# Nanobody replacements against a bacterial toxin-antitoxin repressor

The target is the cytotoxic translational repressor of a bacterial toxin-antitoxin stability system.

Target sequence: MLTNRISENPLLLREGWKTLISFQAEIKKITDQLKKGNMNPGIGNKPIGRGITESRSYGGARVYWRIRGDQPEILGISGKDNQQKVINEILQHFGGK

Starting nanobody, numbered sequentially along the chain: QVQLQESGGGLVQAGSSLRLACAATGSSISRYAVGWYRQAPGKQRGMVAIISSGGITAYADSVKGRFTISRDNAKNTVYLQMNSLKPEDTATYYCHASLWFLSLITSDDFDYWGQGTQVTVSS

Predicted structure:
């Protein structure tokens, strides 16, 4: 079970919708691993601050997530080209609490 | 199960308006994020607009200010109002309902696509 909060923020929704069409299967693999309790679901997994992790797929999809109440929650997705824009918005929108 | 049917496409002159509808049958789409993609011949399918289950909207930069997405959950339908149409808006427009953007993701990962409706904008 996994919470998804991308739709709370219009920029994250737009960038997520753009990203999803290109990376649907790779993103699903990462989120399926999170549902199973794997806290290293990507080929690369790195903290970006405020308890938030970036998990990357082989093809360059990125899933941004954190743990709340023992459950993973998704805060955004991106590719390489929109990575910094999405990270900045996640930290601004979710990073204070 | 959800079936999506687009309508409202056609051939219009530049500057005209069209309203696309995406009517769903089988089940309610009120909890889905629903959006529009478009694809011109020889191009990749690209995002146009999305509306979340909570009513938050987002648009591609190329259509901002000209297109408006809305939903009417009582009619189980999502609309795309397209104003000030340009020849570069010519494409097949596809409705897409996605479970991925639900606030609680379960093991049900079904996405639904319509068959598309053609929009052609002549100069």
């Amino acid at each position: 079970m996994l919470t998804n909060r991308i739709s709370e923020n219009p920029l994250l929704l737009r960038e997520g919708w753009k990203t999803l069409i290109s990376f649907q299967a790779e993103i699903k693999k990462i989120t399926d691993q999170l549902k199973k309790g794997n806290m290293n679901p990507g080929i690369g997994n790195k903290p970006i601050g405020r308890g938030i992790t970036e998990s990357r797929s082989y093809g360059g999809a990125r899933v941004y997530w954190r743990i709340r109440g023992d459950q993973p929650e998704i805060l955004g997705i991106s590719g390489k080209d929109n990575q910094q824009k999405v990270i900045n918005e996640i930290l601004q929108h979710f990073g204070g609490k | 199960q959800v079936q999506l049917q687009e309508s409202g496409g056609g051939l219009v002159q530049a500057g005209s308006s069209l309203r696309l509808a995406c009517a769903a049958t089988g089940s309610s789409i009120s909890r889905y994020a629903v959006g529009w993609y478009r694809q011109a011949p020889g191009k990749q399918r690209g995002m146009v607009a999305i509306i979340s289950s909570g009513g938050i909207t987002a648009y591609a930069d190329s259509v901002k200010g000209r297109f408006t997405i809305s939903r009417d959950n009582a009619k189980n339908t999502v609309y795309l109002q397209m104003n000030s149409l340009k020849p570069e808006d010519t494409a097949t427009y596809y409705c897409h309902a996605s479970l991925w953007f639900l606030s609680l993701i379960t093991s049900d990962d079904f996405d639904y696509w319509g068959q598309g409706t053609q929009v052609t904008v002549s100069s």

All structures and binding effects here are model predictions, and experiments might show something different.

## Trial 1: S52K

The reference, meaning the best design so far, is initially the starting nanobody. Its CDR2 residue S52 grazes target S7 and L13. With S52K, the binder is predicted to grip the target far worse. No reliable pose emerges, perhaps because a long, charged side chain fits poorly beside target L13.

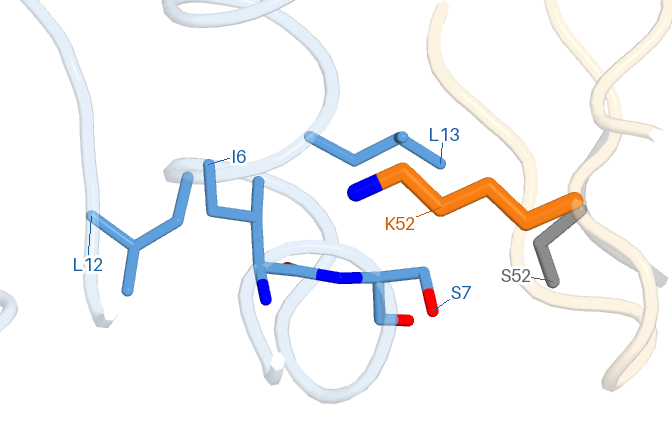
S52K overlaid on the earlier pose near target I6, S7, L12 and L13, with the old side chain gray, the new one orange and target residues blue. Each close-up shows one of several predicted models, with close polar atoms joined by dashes; the text goes by what most predictions agree on, which may be fewer bonds.

## Trial 2: G35I and H96Y

G35 in CDR1 brushes target W17, and H96 in CDR3 rests against it. Together, G35I and H96Y are a predicted loss for binding. I35 reaches the tryptophan, but Y96 makes no lasting contact. Binder M47 also loses target K18, and binder W100 loses target I6 and I77. The added bulk may shift the binder.

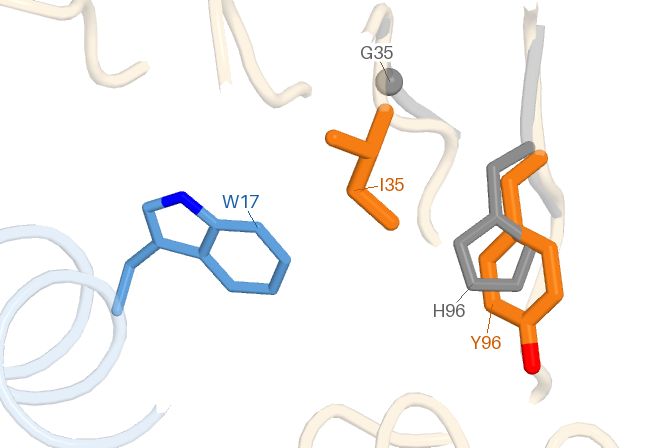
G35I and H96Y at target W17, with the old binder overlaid on the new pose.

## Trial 3: G35L and T106V

G35 skims target W17, while T106 in CDR3 has a backbone hydrogen bond with target K35. Computed binding deteriorates after G35L and T106V. The model cannot place the binder with confidence. Crowding at position 35 would fit this trial and the previous one, though neither isolates it.

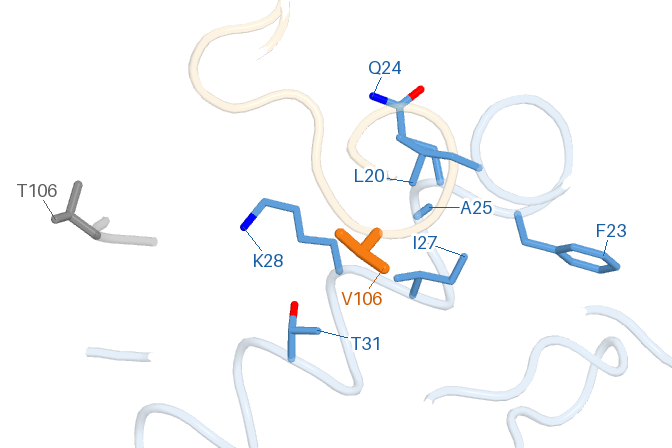
T106V overlaid on the earlier pose, with target Q24, I27, K28 and T31 among the residues drawn.

## Trial 4: L104W

L104 in CDR3 lies against target M1. Compared with the reference, L104W is predicted to preserve affinity. W104 touches the same methionine and nothing new, so the larger ring seems to find no extra use at the target's terminus. L104 stays.

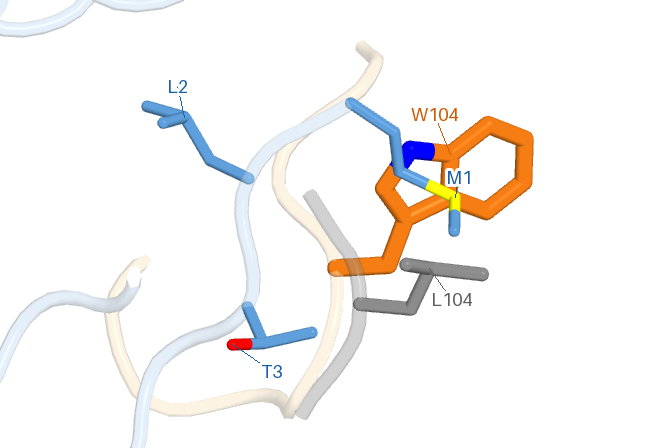
L104W beside target M1, L2 and T3.

## Trial 5: S98R and S103G

In CDR3, S98 contacts target W17, and S103 forms a backbone-to-backbone hydrogen bond with target N4. Basically, S98R with S103G pushes predicted binding downward. The pose becomes uncertain. Arginine may crowd the tryptophan, or glycine may loosen the loop that pairs with the target backbone.

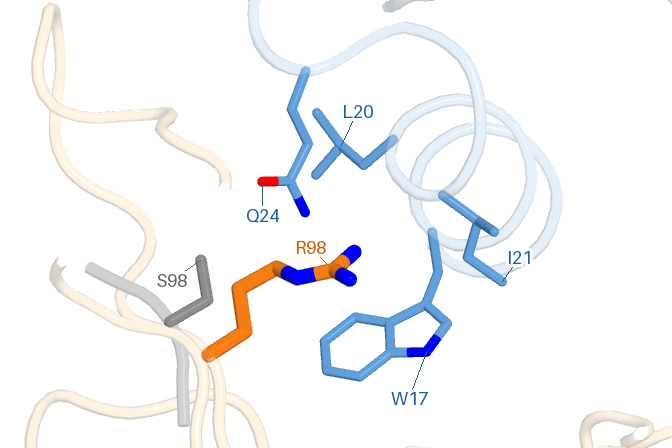
S98R near target W17, L20, I21 and Q24.

## Trial 6: S98F and D109W

S98 sits against target W17, and D109, also in CDR3, just reaches target K35. S98F and D109W leave the modelled hold looser than the reference's. Again there is no dependable pose. Both large residues tried at 98 accompany losses, suggesting limited room, but each has a partner replacement that could be responsible.

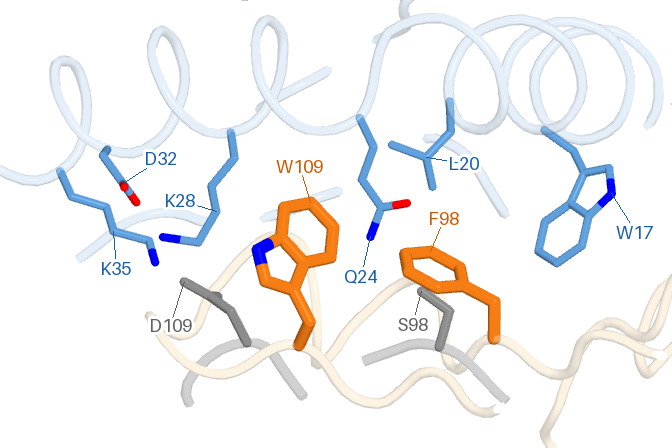
S98F and D109W with target W17, L20, Q24, K28, D32 and K35.

## Trial 7: I56E and D111H

I56 in CDR2 covers target E8, P10 and L13, while D111 in CDR3 hydrogen-bonds to target Q24. With I56E and D111H, the binder is expected to grip far worse. No convincing placement is found. Glutamate would bring negative charge to a largely nonpolar patch beside target E8, and histidine may disrupt the bond to target Q24.

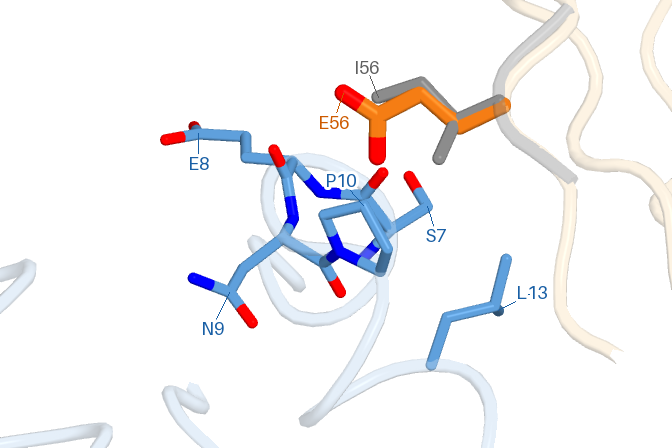
I56E overlaid on the earlier pose near target E8, P10 and L13.

## Trial 8: I105P

I105 in CDR3 pairs its backbone with target L2 and touches target L2, N4 and K35. I105P is a computed loss for binding. The complex has no trustworthy pose. Proline lacks an amide hydrogen and restricts backbone geometry, either of which could spoil the pairing.

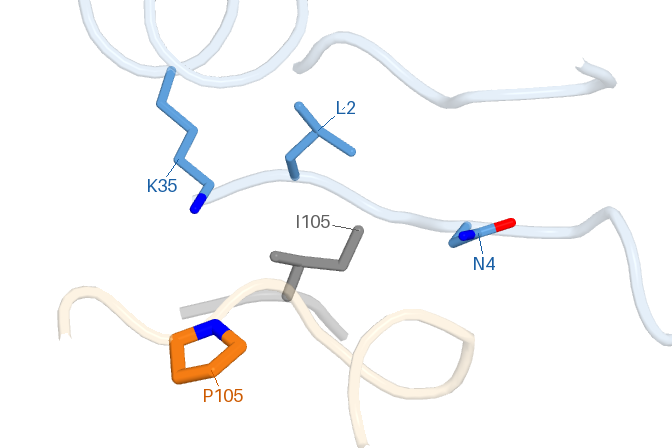
I105P overlaid on the earlier pose beside target L2, N4 and K35.

## Trial 9: L102A

L102 in CDR3 has only glancing contact with target N4. Predicted binding improves after L102A, and this variant becomes the reference. A102 is equally marginal, so contacts do not explain the gain. Removing a hydrophobic side chain with little to cover may suit the loop.

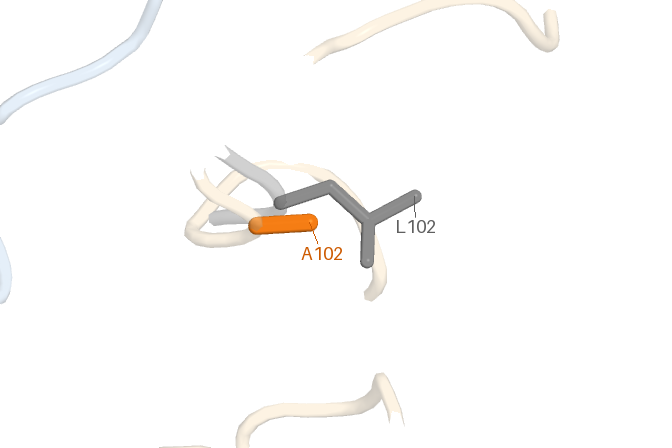
L102A, with no target residue close enough to draw.

## Trial 10: W100F and A102E

W100 in CDR3 has a backbone hydrogen bond with target N4 and nestles among target I6, L20, I27, T31, I74 and I77. A102 grazes target N4. Compared with the reference, W100F with A102E is predicted to enhance affinity, and both are carried forward.

F100 keeps the bond and the contacts with target I6, L20, I27 and I77, while E102 remains peripheral. The smaller ring may fit this hydrophobic pocket more comfortably, or glutamate may favor an exposed position. Their contributions are not separated.

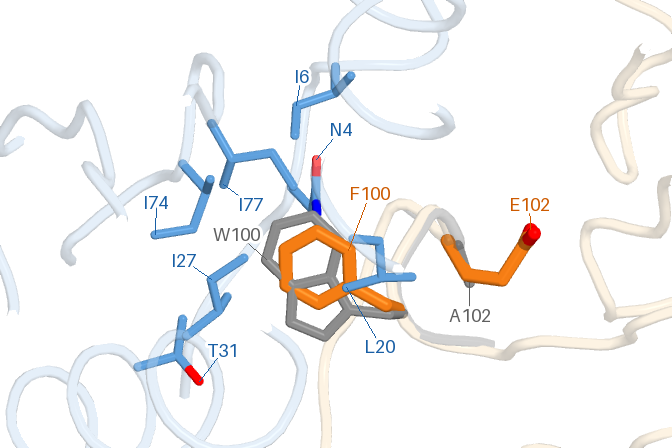
W100F and A102E, with target N4, I6, L20, I27, T31, I74 and I77.

## Trial 11: S52Q and I56T

S52 lightly touches target S7 and L13, and I56 rests on target P10 and L13. Basically, S52Q with I56T pushes modelled binding sharply downward. Q52 presses against target L13, while T56 has no stable contact. Binder A33 gains target W17, but binder W36 loses its backbone hydrogen bond to that residue, and binder M47 loses target W17 and K18. As with lysine, a longer side chain at 52 may displace the binder.

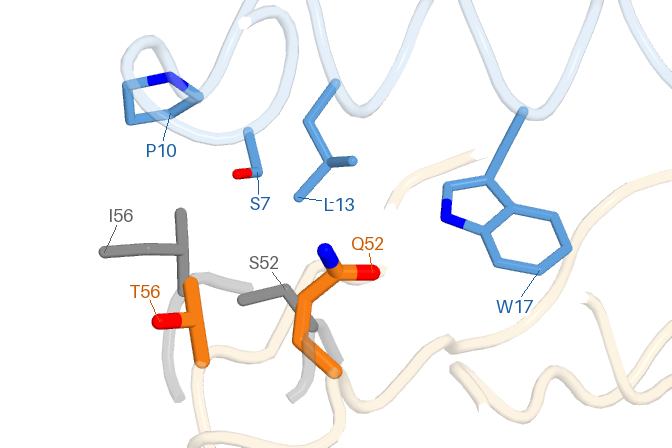
S52Q and I56T near target S7, P10, L13 and W17.

## Trial 12: F101I

F101 in CDR3 lies among target I6, L13, G16, W17 and L20. F101I leaves the predicted hold looser than the reference's. I101 keeps target G16, W17 and L20 but loses I6 and L13.

The backbone hydrogen bond with target N4 passes from binder F100 to I101. Binder F100 gains target Q24 and K28, and binder S98 gains target W17. Meanwhile, binder W36 loses its bond to target W17, and binder A58 loses target L13. Isoleucine apparently cannot span the surface that the flat ring covers.

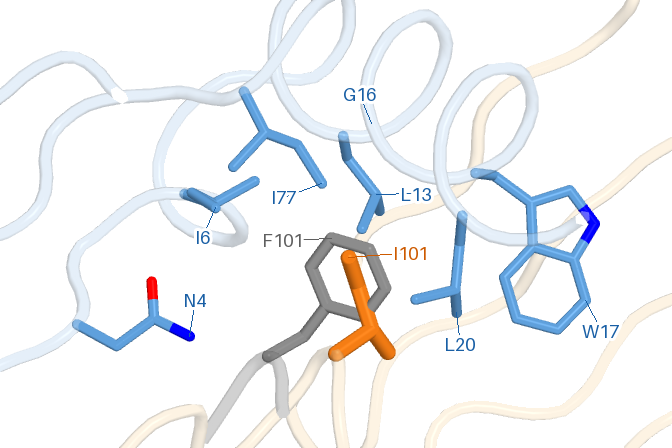
F101I among target N4, I6, L13, G16, W17 and L20.

## Trial 13: S103T

S103 is hydrogen-bonded to target N4 through both backbones. With S103T, the binder is predicted to grip about the same. T103 keeps the bond, plausibly because an extra methyl group leaves the main chain undisturbed. The reference is unchanged.

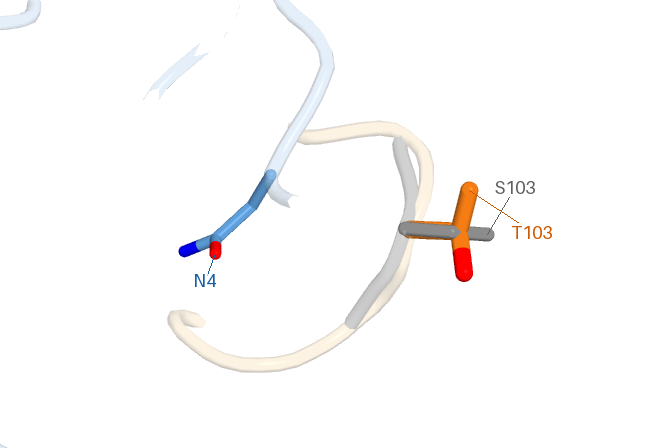
S103T beside target N4.

## Trial 14: I56V and F100T

I56 contacts target P10 and L13. F100 occupies the pocket of target I6, L20, I27 and I77, with a backbone bond to target N4. I56V with F100T is a large predicted loss for binding.

V56 keeps its contacts, whereas T100 has none that persist. Backbone hydrogen bonds also disappear between binder S103 and target N4, and from binder W36 and A49 to target W17. An unfilled pocket is the likelier cause, although F100T is not tested alone.

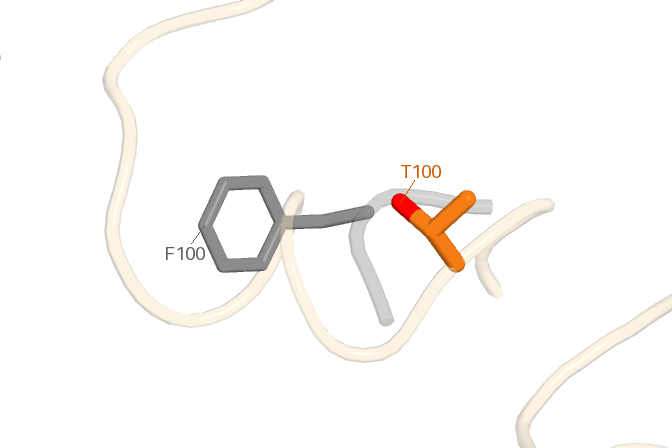
F100T, with the old binder overlaid on the new pose and no target residue close enough to draw.

## Trial 15: T106D and F110L

In this reference, T106 only brushes target K35, and F110 in CDR3 has no consistent target contact. Computed binding remains comparable after T106D and F110L. D106 forms no salt bridge with the lysine, and L110 stays unengaged, suggesting that both positions are peripheral. Neither replacement is kept.

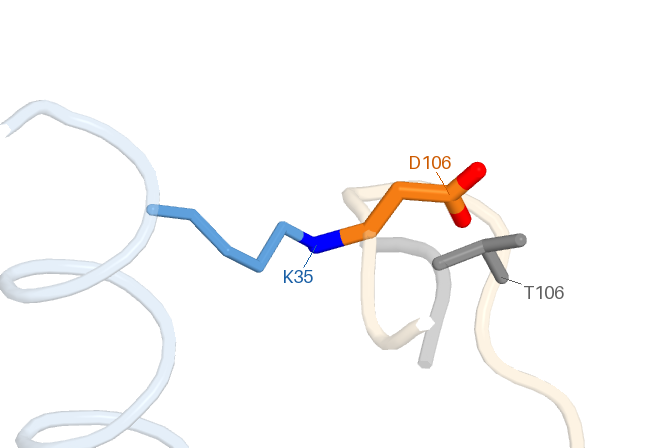
T106D near target K35.

## Trial 16: I50V and G54R

In CDR2, I50 lies against target L13 and W17, while G54 makes no sustained contact. Compared with the reference, I50V with G54R is predicted to enhance affinity, and both are kept. V50 retains its partners, R54 gains none, and binder W36 loses its backbone bond to target W17. The contacts offer no clear explanation, though valine might ease tight packing.

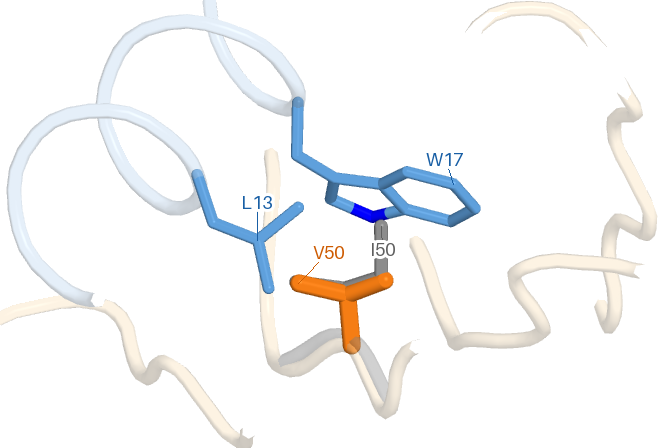
I50V against target L13 and W17.

## Trial 17: I56T and E102A

I56 touches target P10 and L13, and E102 skims target N4. Basically, I56T with E102A moves predicted binding neither way, so the reference stands. T56 keeps both contacts and adds a hydrogen bond to the backbone of target S7, while A102 stays marginal. Threonine's tolerance here points toward S52Q as the problem in trial 11, although the surrounding sequence differs.

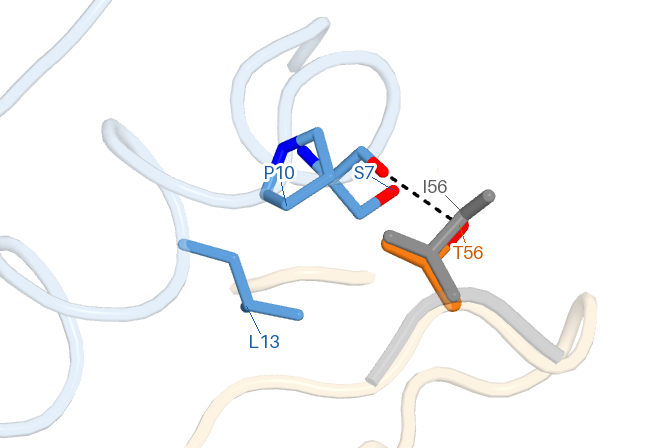
I56T beside target S7, P10 and L13.

## The resulting design

The overall best comes from trial 16 and carries I50V, G54R, W100F and L102E relative to the start. It is predicted to bind far better than the starting nanobody, with a confidently modelled interface.

Final sequence: QVQLQESGGGLVQAGSSLRLACAATGSSISRYAVGWYRQAPGKQRGMVAVISSRGITAYADSVKGRFTISRDNAKNTVYLQMNSLKPEDTATYYCHASLFFESLITSDDFDYWGQGTQVTVSS

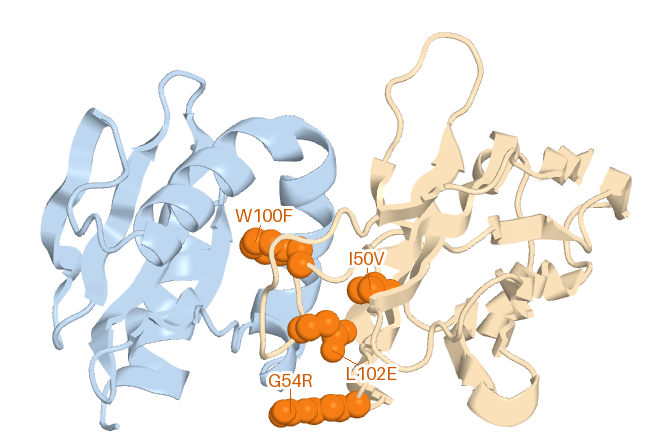
The whole final complex, with the target pale blue, the binder pale orange and side chains that differ from the start as orange spheres.

## What this target wants from a binder

The predictions favor aromatic side chains at binder positions 100 and 101. F100 fills the pocket of target I6, L20, I27 and I77, while F101 spans target I6, L13, G16, W17 and L20. Binder residues 103 and 105 need backbones able to pair with target N4 and L2, and serine or threonine serves at 103.

Around target L13 and W17, the models favor compact CDR2 residues: valine at 50, serine at 52, and isoleucine or threonine at 56. Binder Y37, M47 and H96 also surround target W17, and binder Y37, R45 and W113 cover target I21. The salt bridge from binder D61 to target R14 and the hydrogen bond from binder D111 to target Q24 complete the interface. Position 102 accepts alanine or glutamate, and 104, 106 and 110 appear tolerant.

The clearest things to avoid are lysine at 52, isoleucine at 101 and proline at 105. Paired replacements also argue, less firmly, against bulk at 35 or 98, glutamine at 52, negative charge at 56 and a small polar residue at 100.